The target is profilin, a small actin-binding protein.

Target sequence: MSWDSYISSLTQSEWVDDAVILGATPGQESIWASAPGGWLSGVTAAEVKAILNTDRGKLFCNGVTLAGKRCTVVRDALFVDGQFTMDVKMKTSEKEPDPFSLTIGKSISALIIAKGVKDAHGGKVNPPVFDMALYLRKMNM

The site lies mainly on helices near the two ends of its chain. The binder is a 65-residue miniprotein that meets them with its first and third helices.

Starting binder: SPERDEEALLPAPDEAFEFLGGGRSPEEARRIIRRLRRDAEKVKKSDKTLYRFAKRLAARVEAAL

Predicted starting complex, target first:
Amino acid sequence: MSWDSYISSLTQSEWVDDAVILGATPGQESIWASAPGGWLSGVTAAEVKAILNTDRGKLFCNGVTLAGKRCTVVRDALFVDGQFTMDVKMKTSEKEPDPFSLTIGKSISALIIAKGVKDAHGGKVNPPVFDMALYLRKMNM
Amino acid sequence: SPERDEEALLPAPDEAFEFLGGGRSPEEARRIIRRLRRDAEKVKKSDKTLYRFAKRLAARVEAAL
Repeated sequence: MSWDSYISSLTQSEWVDDAVILGATPGQESIWASAPGGWLSGVTAAEVKAILNTDRGKLFCNGVTLAGKRCTVVRDALFVDGQFTMDVKMKTSEKEPDPFSLTIGKSISALIIAKGVKDAHGGKVNPPVFDMALYLRKMNM
Repeated sequence: SPERDEEALLPAPDEAFEFLGGGRSPEEARRIIRRLRRDAEKVKKSDKTLYRFAKRLAARVEAAL
């Protein structure tokens, strides 16, 4: 099983058009796999480090950034046992007018991030990410 | 036993993710679904989270056929 197969299983959803899996271990925040043609492959180690910050309240105030794209935090349970996901929405601008929904999931070693298609409700993007993170945790990954 | 529940599901969840990603045939998918559902029953009483995961994954594979 390759990490590319995990990515493809996420983008198989009609609601998901981009995804990335990357290291969540300090000093090892590199990309493991990403969807062809998407922009989530541009997520940086600095952005991962910010997402993993222990001061969760600051994320609600400041938002998070993914591949240079600013997002608001809709729901944060990234460190909540039995959940381990965070839902965000892209801020709009003249250049990027669509408020895309994204879900970030955390396993022991990885972050899984999926981006919804235009007009996808966050509730359509979250479930496949939640399940993949849950599975990887059960496998001690 | 509870400490072996994740092993009771292997390799079916990885095979399911492969099918969803386009790496396996529809005939293999039906076998994966049967395996997931059978193996889910092995953990139903010891790990309800894993049971529900296996059931959701089987349903997702079935919907993709």

All structures and changes in binding described here come from computation, and none has been measured.

On the target, Met1, Tyr6, Met132, Leu134, Tyr135 and Met139 offer nonpolar surface, while Ser9, Gln12, Asp131 and Lys138 offer polar or charged partners. Each round alters the parent, meaning the best design so far.

Round 1 pairs Thr49→Leu with Phe53→Ser in the binder's third helix, and computed binding goes up. Thr49 lies against target Leu134, whereas the leucine reaches target Gly82 in a loop. Phe53 covers target Asp131, Leu134 and Tyr135; the serine trades this packing for a hydrogen bond to Asp131. Elsewhere, the backbone of binder Leu10 gains a hydrogen bond to target Tyr135 as binder Asp14 loses one, binder Arg56 meets target Pro127, and binder Glu6 loses its packing. A hydroxyl may suit the target's carboxylate better than a phenyl ring does, but neither substitution can be credited separately. Both pass into the new parent.

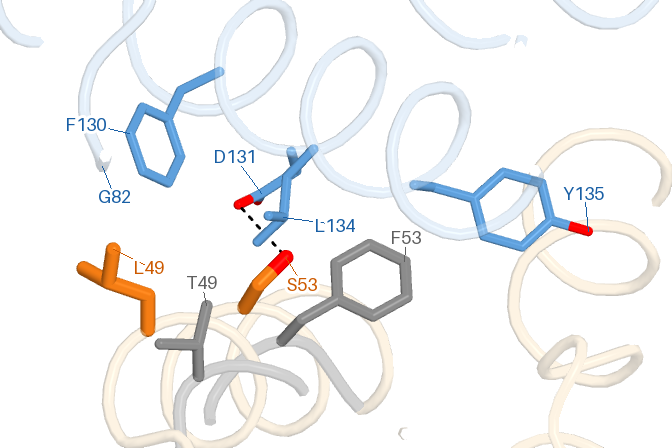
Phe53→Ser and Thr49→Leu near target Gly82, Asp131, Leu134 and Tyr135, with old side chains in gray, new ones in orange and target residues in blue. In every panel, a dashed line is a polar contact in that particular model; the text follows the consensus of the predictions, so the two can differ.

Round 2 makes Pro11→Arg in the first helix, and predicted affinity falls. Neither residue keeps a steady contact with profilin, so the contacts do not explain the loss. The parent retains its proline.

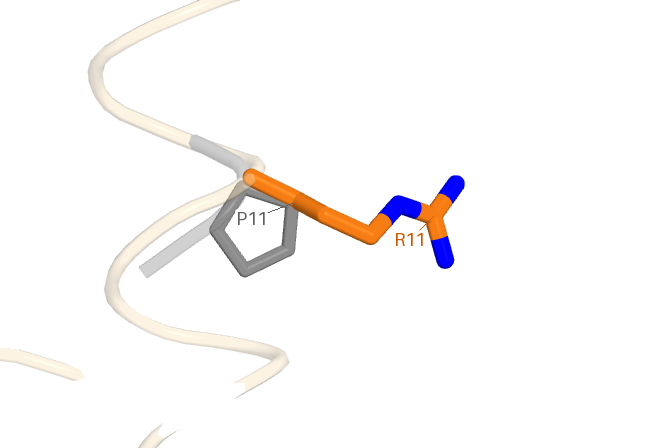
Pro11→Arg, with no target residue close enough to be drawn.

In round 3, Glu18→Met in the first helix and Ala64→Leu in the third leave computed binding about level. Glu18 hydrogen-bonds to the backbone of target Met1 and Ser2, while methionine rests against these residues and target Ser5 and Tyr6. Leu64 presses on target Gln12, which alanine only grazes. The added packing may simply offset the lost hydrogen bonds, and neither substitution is kept.

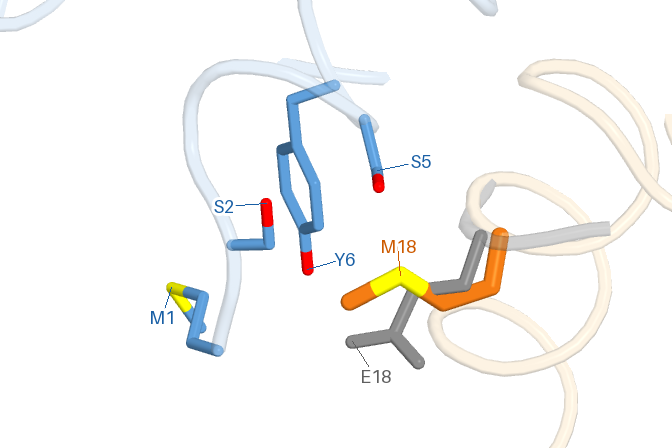
Glu18→Met beside target Met1, Ser2, Ser5 and Tyr6.

Arg38→Glu, in round 4, is predicted to be tolerated, with no clear gain. This second-helix position has no lasting target contact with either side chain, which probably explains why reversing its charge matters so little. The parent stays as it is.

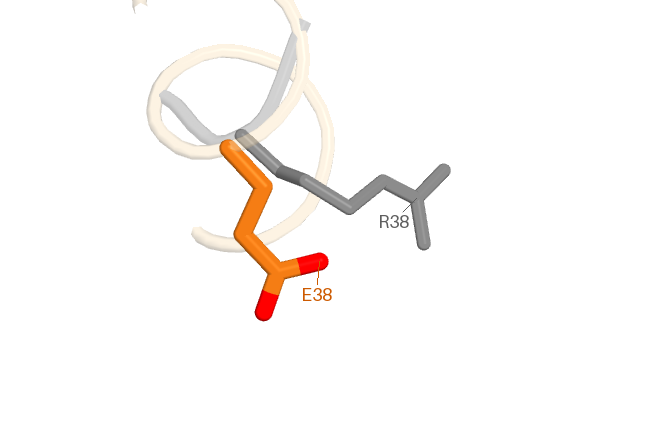
Arg38→Glu, with no target residue within drawing range.

Round 5 combines Gly21→Asn in the first helix with Leu50→Lys in the third, and the variant is expected to be a far weaker binder. In the parent, Gly21 skims target Ser5, Ser8 and Ser9, and Leu50 lightly touches target Leu134 and Lys138. The variant cannot be placed reliably on profilin, so any explanation is tentative. Asparagine may crowd the serines, or the new lysine may be repelled by target Lys138. Both substitutions are discarded.

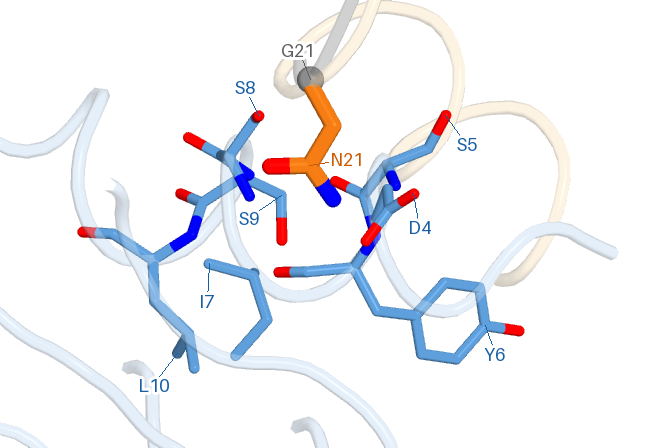
Gly21→Asn, with the variant laid onto the parent's pose near target Ser5, Ser8 and Ser9.

Round 6 introduces Pro13→Ile in the first helix, which is predicted to be advantageous. Both residues lie against target Tyr135. Around them, binder Glu6 gains packing and a salt bridge with target Lys138, and binder Asp14 exchanges a hydrogen bond to target Tyr6 for one to Tyr135. Binder Leu10 loses its backbone bond to that tyrosine, and binder Phe17 loses contact with target Ser9. Isoleucine offers the aromatic ring a larger nonpolar side chain and restores the backbone NH that proline lacks, so better packing or a more regular helix could account for the gain. This variant becomes the parent.

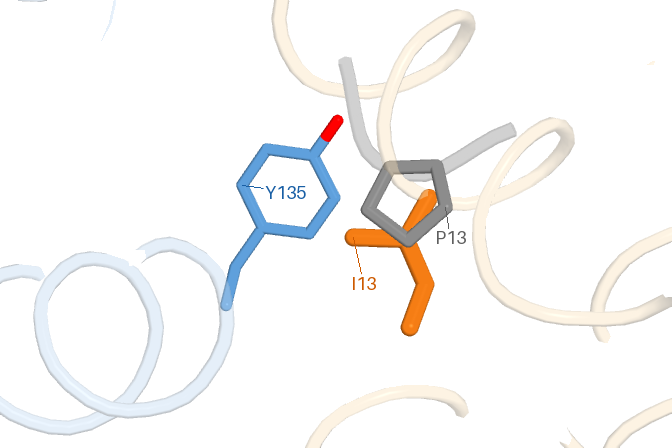
Pro13→Ile against target Tyr135.

With Gly21→Ala in round 7, predicted affinity hardly moves. The added methyl group rests on target Ser5, where glycine makes only a glancing contact. There appears to be room for a small side chain but little reward for it, and glycine stays.

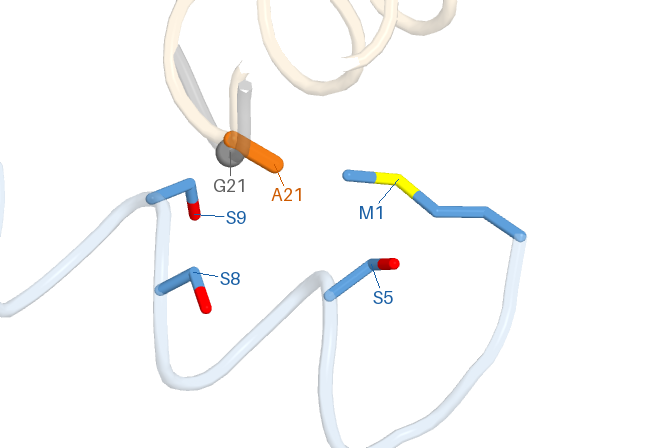
Gly21→Ala near target Met1, Ser5, Ser8 and Ser9.

Round 8 makes Leu20→Arg in the first helix, a substitution expected to hurt. Leucine fits against target Ser9 and Gln12, whereas arginine hydrogen-bonds to target Ser5. Binder Glu18 gains bonds to the backbone of target Met1 and Ser2, but binder Arg60 loses its bond to the backbone of target Ser9, and binder Phe17 leaves target Met1. Even polar residues present carbon surface to pack against, and the new hydrogen bonds, which compete with water, apparently fail to repay what is lost. Leu20 remains.

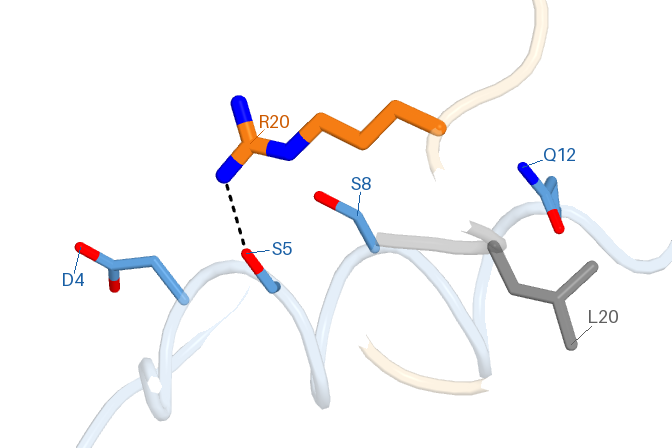
Leu20→Arg, with the parent laid onto the new pose near target Asp4, Ser5, Ser8 and Gln12.

Round 9 takes Ala64→Leu alone, and computed binding is essentially unchanged. Here leucine, like alanine, only brushes target Gln12, although binder Leu49 picks up a contact with target Phe130. Position 64 seems too peripheral for the extra bulk to matter, and the substitution is dropped.

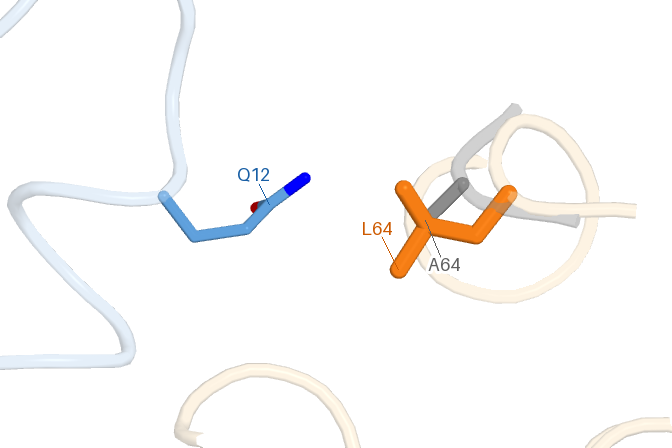
Ala64→Leu next to target Gln12.

In round 10, Leu10→Met in the first helix accompanies Arg60→Ser in the third, and computed binding goes down. Leu10 touches target Tyr135, Lys138 and Met139; methionine keeps the first two but misses Met139. Arg60 hydrogen-bonds to target Gln12 and the backbone of target Ser9, while the much shorter serine finds no steady partner. Either loss could be responsible, and a new contact between binder Arg56 and target Pro127 does not appear to compensate. The parent is retained.

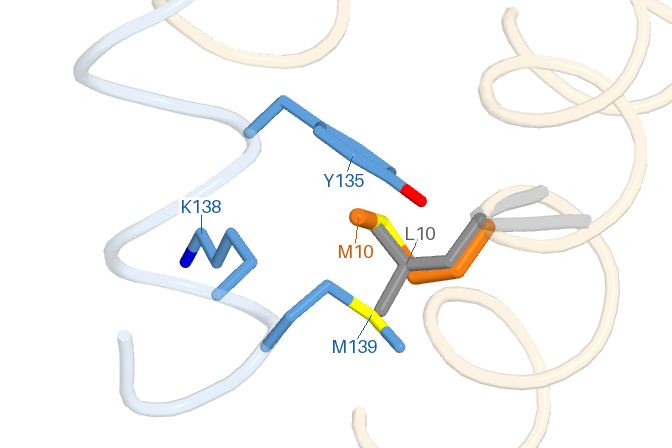
Leu10→Met beside target Tyr135, Lys138 and Met139.

Round 11 joins Asp14→His in the first helix to Ala64→Leu, a pair predicted to be neutral. Histidine preserves the aspartate's packing and hydrogen bond with target Tyr135 and also reaches target Met1. Leu64 settles on target Gln12, binder Phe17 on target Asp131, and binder Leu49 on target Phe130. Additional contacts thus need not raise predicted affinity, and neither substitution is carried forward.

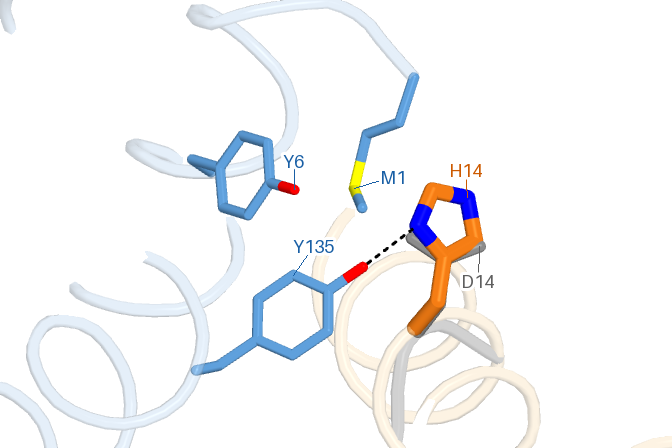
Asp14→His among target Met1, Tyr6 and Tyr135.

Arg60→Leu, in round 12, is predicted to be severely damaging. The hydrogen bonds to target Gln12 and the backbone of target Ser9 vanish, and leucine forms no steady contact in their place. Binder Leu50 also loses its packing on target Lys138. This single substitution suggests that position 60 needs arginine's reach and hydrogen-bond donors, a reading consistent with the serine variant of round 10. The parent keeps Arg60.

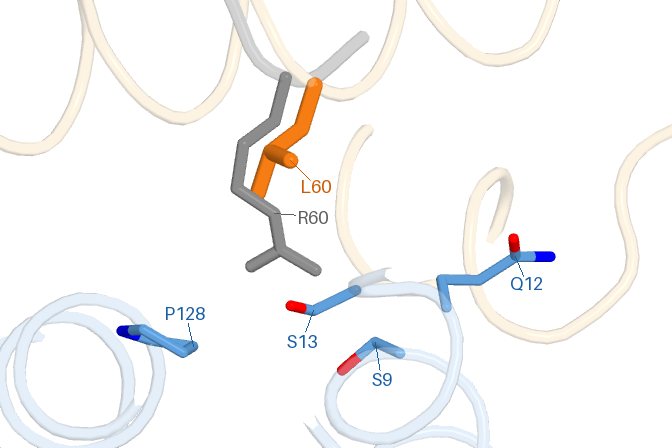
Arg60→Leu near target Ser9, Gln12, Ser13 and Pro128.

Round 13 brings together Phe17→Thr in the first helix and Ser53→Thr in the third, and predicted affinity falls steeply. Phe17 sits against target Met1, Met132 and Tyr135, and Ser53 bonds to target Asp131, but neither threonine holds a steady contact. The binder shifts, and its Glu6, Leu20 and Leu50 lose packing on target Lys138, Gln12 and Leu134, respectively. Removing a large ring from a hydrophobic patch is a plausible cause, though its effect cannot be separated from the change at position 53. The pair is rejected.

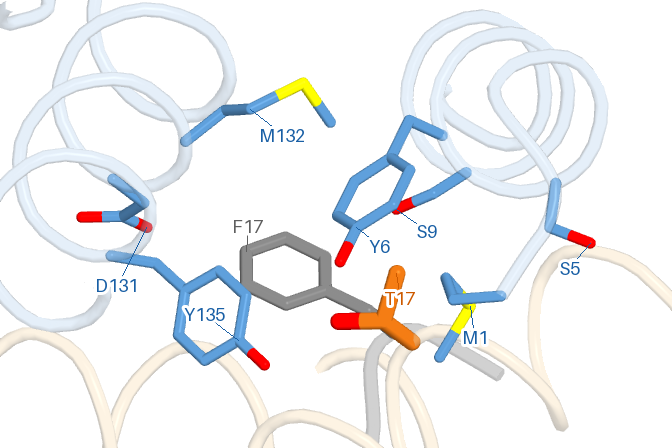
Phe17→Thr amid target Met1, Tyr6, Met132 and Tyr135.

In round 14, Phe17→Trp and Leu49→Thr give about the same computed binding as the parent. Tryptophan keeps the phenylalanine's partners and adds target Ser9 and Asp131. At position 49, threonine contacts target Phe130 instead of Gly82. The patch appears to accept a larger aromatic ring, although opposing effects of the two substitutions could be cancelling. Neither is adopted.

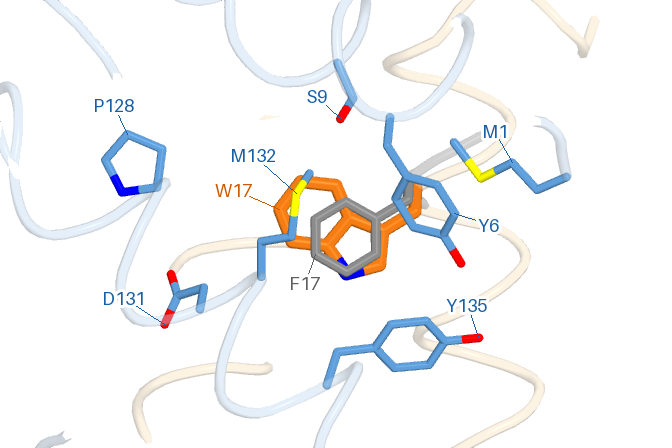
Phe17→Trp amid target Met1, Ser9, Asp131, Met132 and Tyr135.

Round 15 makes Glu18→Met by itself, which is expected neither to help nor to hurt. In this parent, Glu18 scarcely reaches target Met1. Methionine lies against target Ser5 and Tyr6, and binder Asp14 gains a hydrogen bond to the latter, but binder Phe17 loses target Met1. The exchange seems roughly even, and the parent is unaltered.

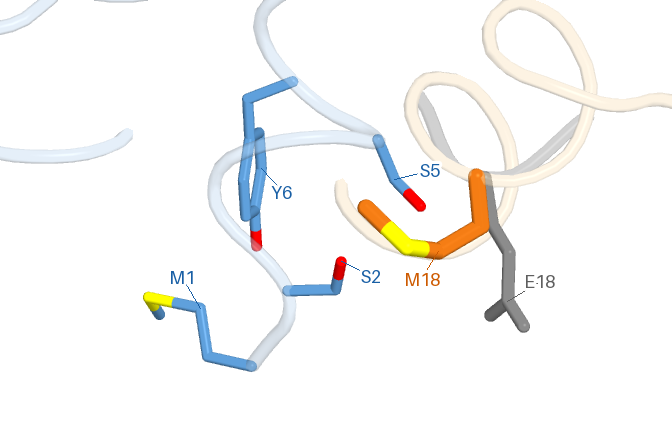
Glu18→Met alongside target Met1, Ser2, Ser5 and Tyr6.

When round 16 combines Glu18→Met with Gly21→Ala, predicted affinity holds steady. Faint contacts become closer ones, with methionine on target Met1 and alanine on target Ser5. As with the separate substitutions, extra packing in this region seems to be worth little. The pair is set aside.

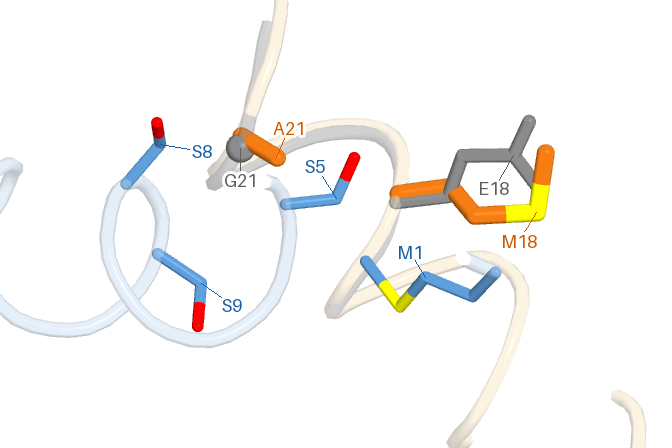
Gly21→Ala and Glu18→Met near target Met1, Ser5, Ser8 and Ser9.

Round 17 isolates Asp14→His, and computed binding stays about where it is. Both side chains touch and hydrogen-bond to target Tyr135, and histidine adds contact with target Met1. A negative charge therefore seems unnecessary at position 14. The parent keeps its aspartate.

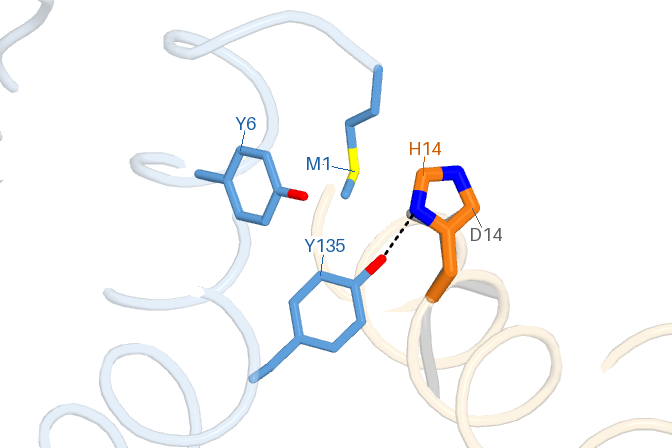
Asp14→His beside target Met1, Tyr6 and Tyr135.

The best design overall is the parent formed in round 6, carrying Pro13→Ile, Thr49→Leu and Phe53→Ser. It is expected to be a far stronger binder than the starting design, and its interface is modelled with confidence.

Final binder: SPERDEEALLPAIDEAFEFLGGGRSPEEARRIIRRLRRDAEKVKKSDKLLYRSAKRLAARVEAAL

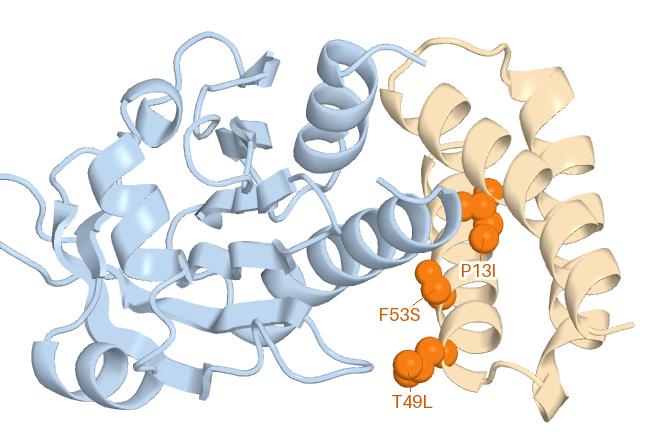
The whole final complex, with profilin in pale blue, the binder in pale orange and the substituted side chains Ile13, Leu49 and Ser53 as orange spheres.

The predictions favor a binder whose first helix covers target Tyr135 and the nearby methionines with hydrophobic side chains: leucine at position 10, isoleucine rather than proline at 13, and a large aromatic residue at 17. Position 14 supplies a hydrogen bond to the same tyrosine, from either aspartate or histidine, and binder Leu20 covers target Ser9 and Gln12. On the third helix, the predictions strongly favor Arg60, which hydrogen-bonds to those same two target residues, and they prefer Leu49 and Ser53 as a pair over the starting residues. Salt bridges from binder Glu6 and Asp47 to target Lys138, and from binder Arg56 to target Asp131, complete the modelled interface, although no round tests them directly.

The substitutions to avoid, by these predictions, are a short or nonpolar residue at binder position 60 and arginine at 11 or 20. Threonines at both 17 and 53 are strongly disfavored, as is asparagine at 21 together with lysine at 50, so a small residue at 21 and leucine at 50 are the cautious choices. Extra nonpolar packing from methionine at 18, alanine at 21 or leucine at 64 is tolerated but brings no clear rise in predicted affinity.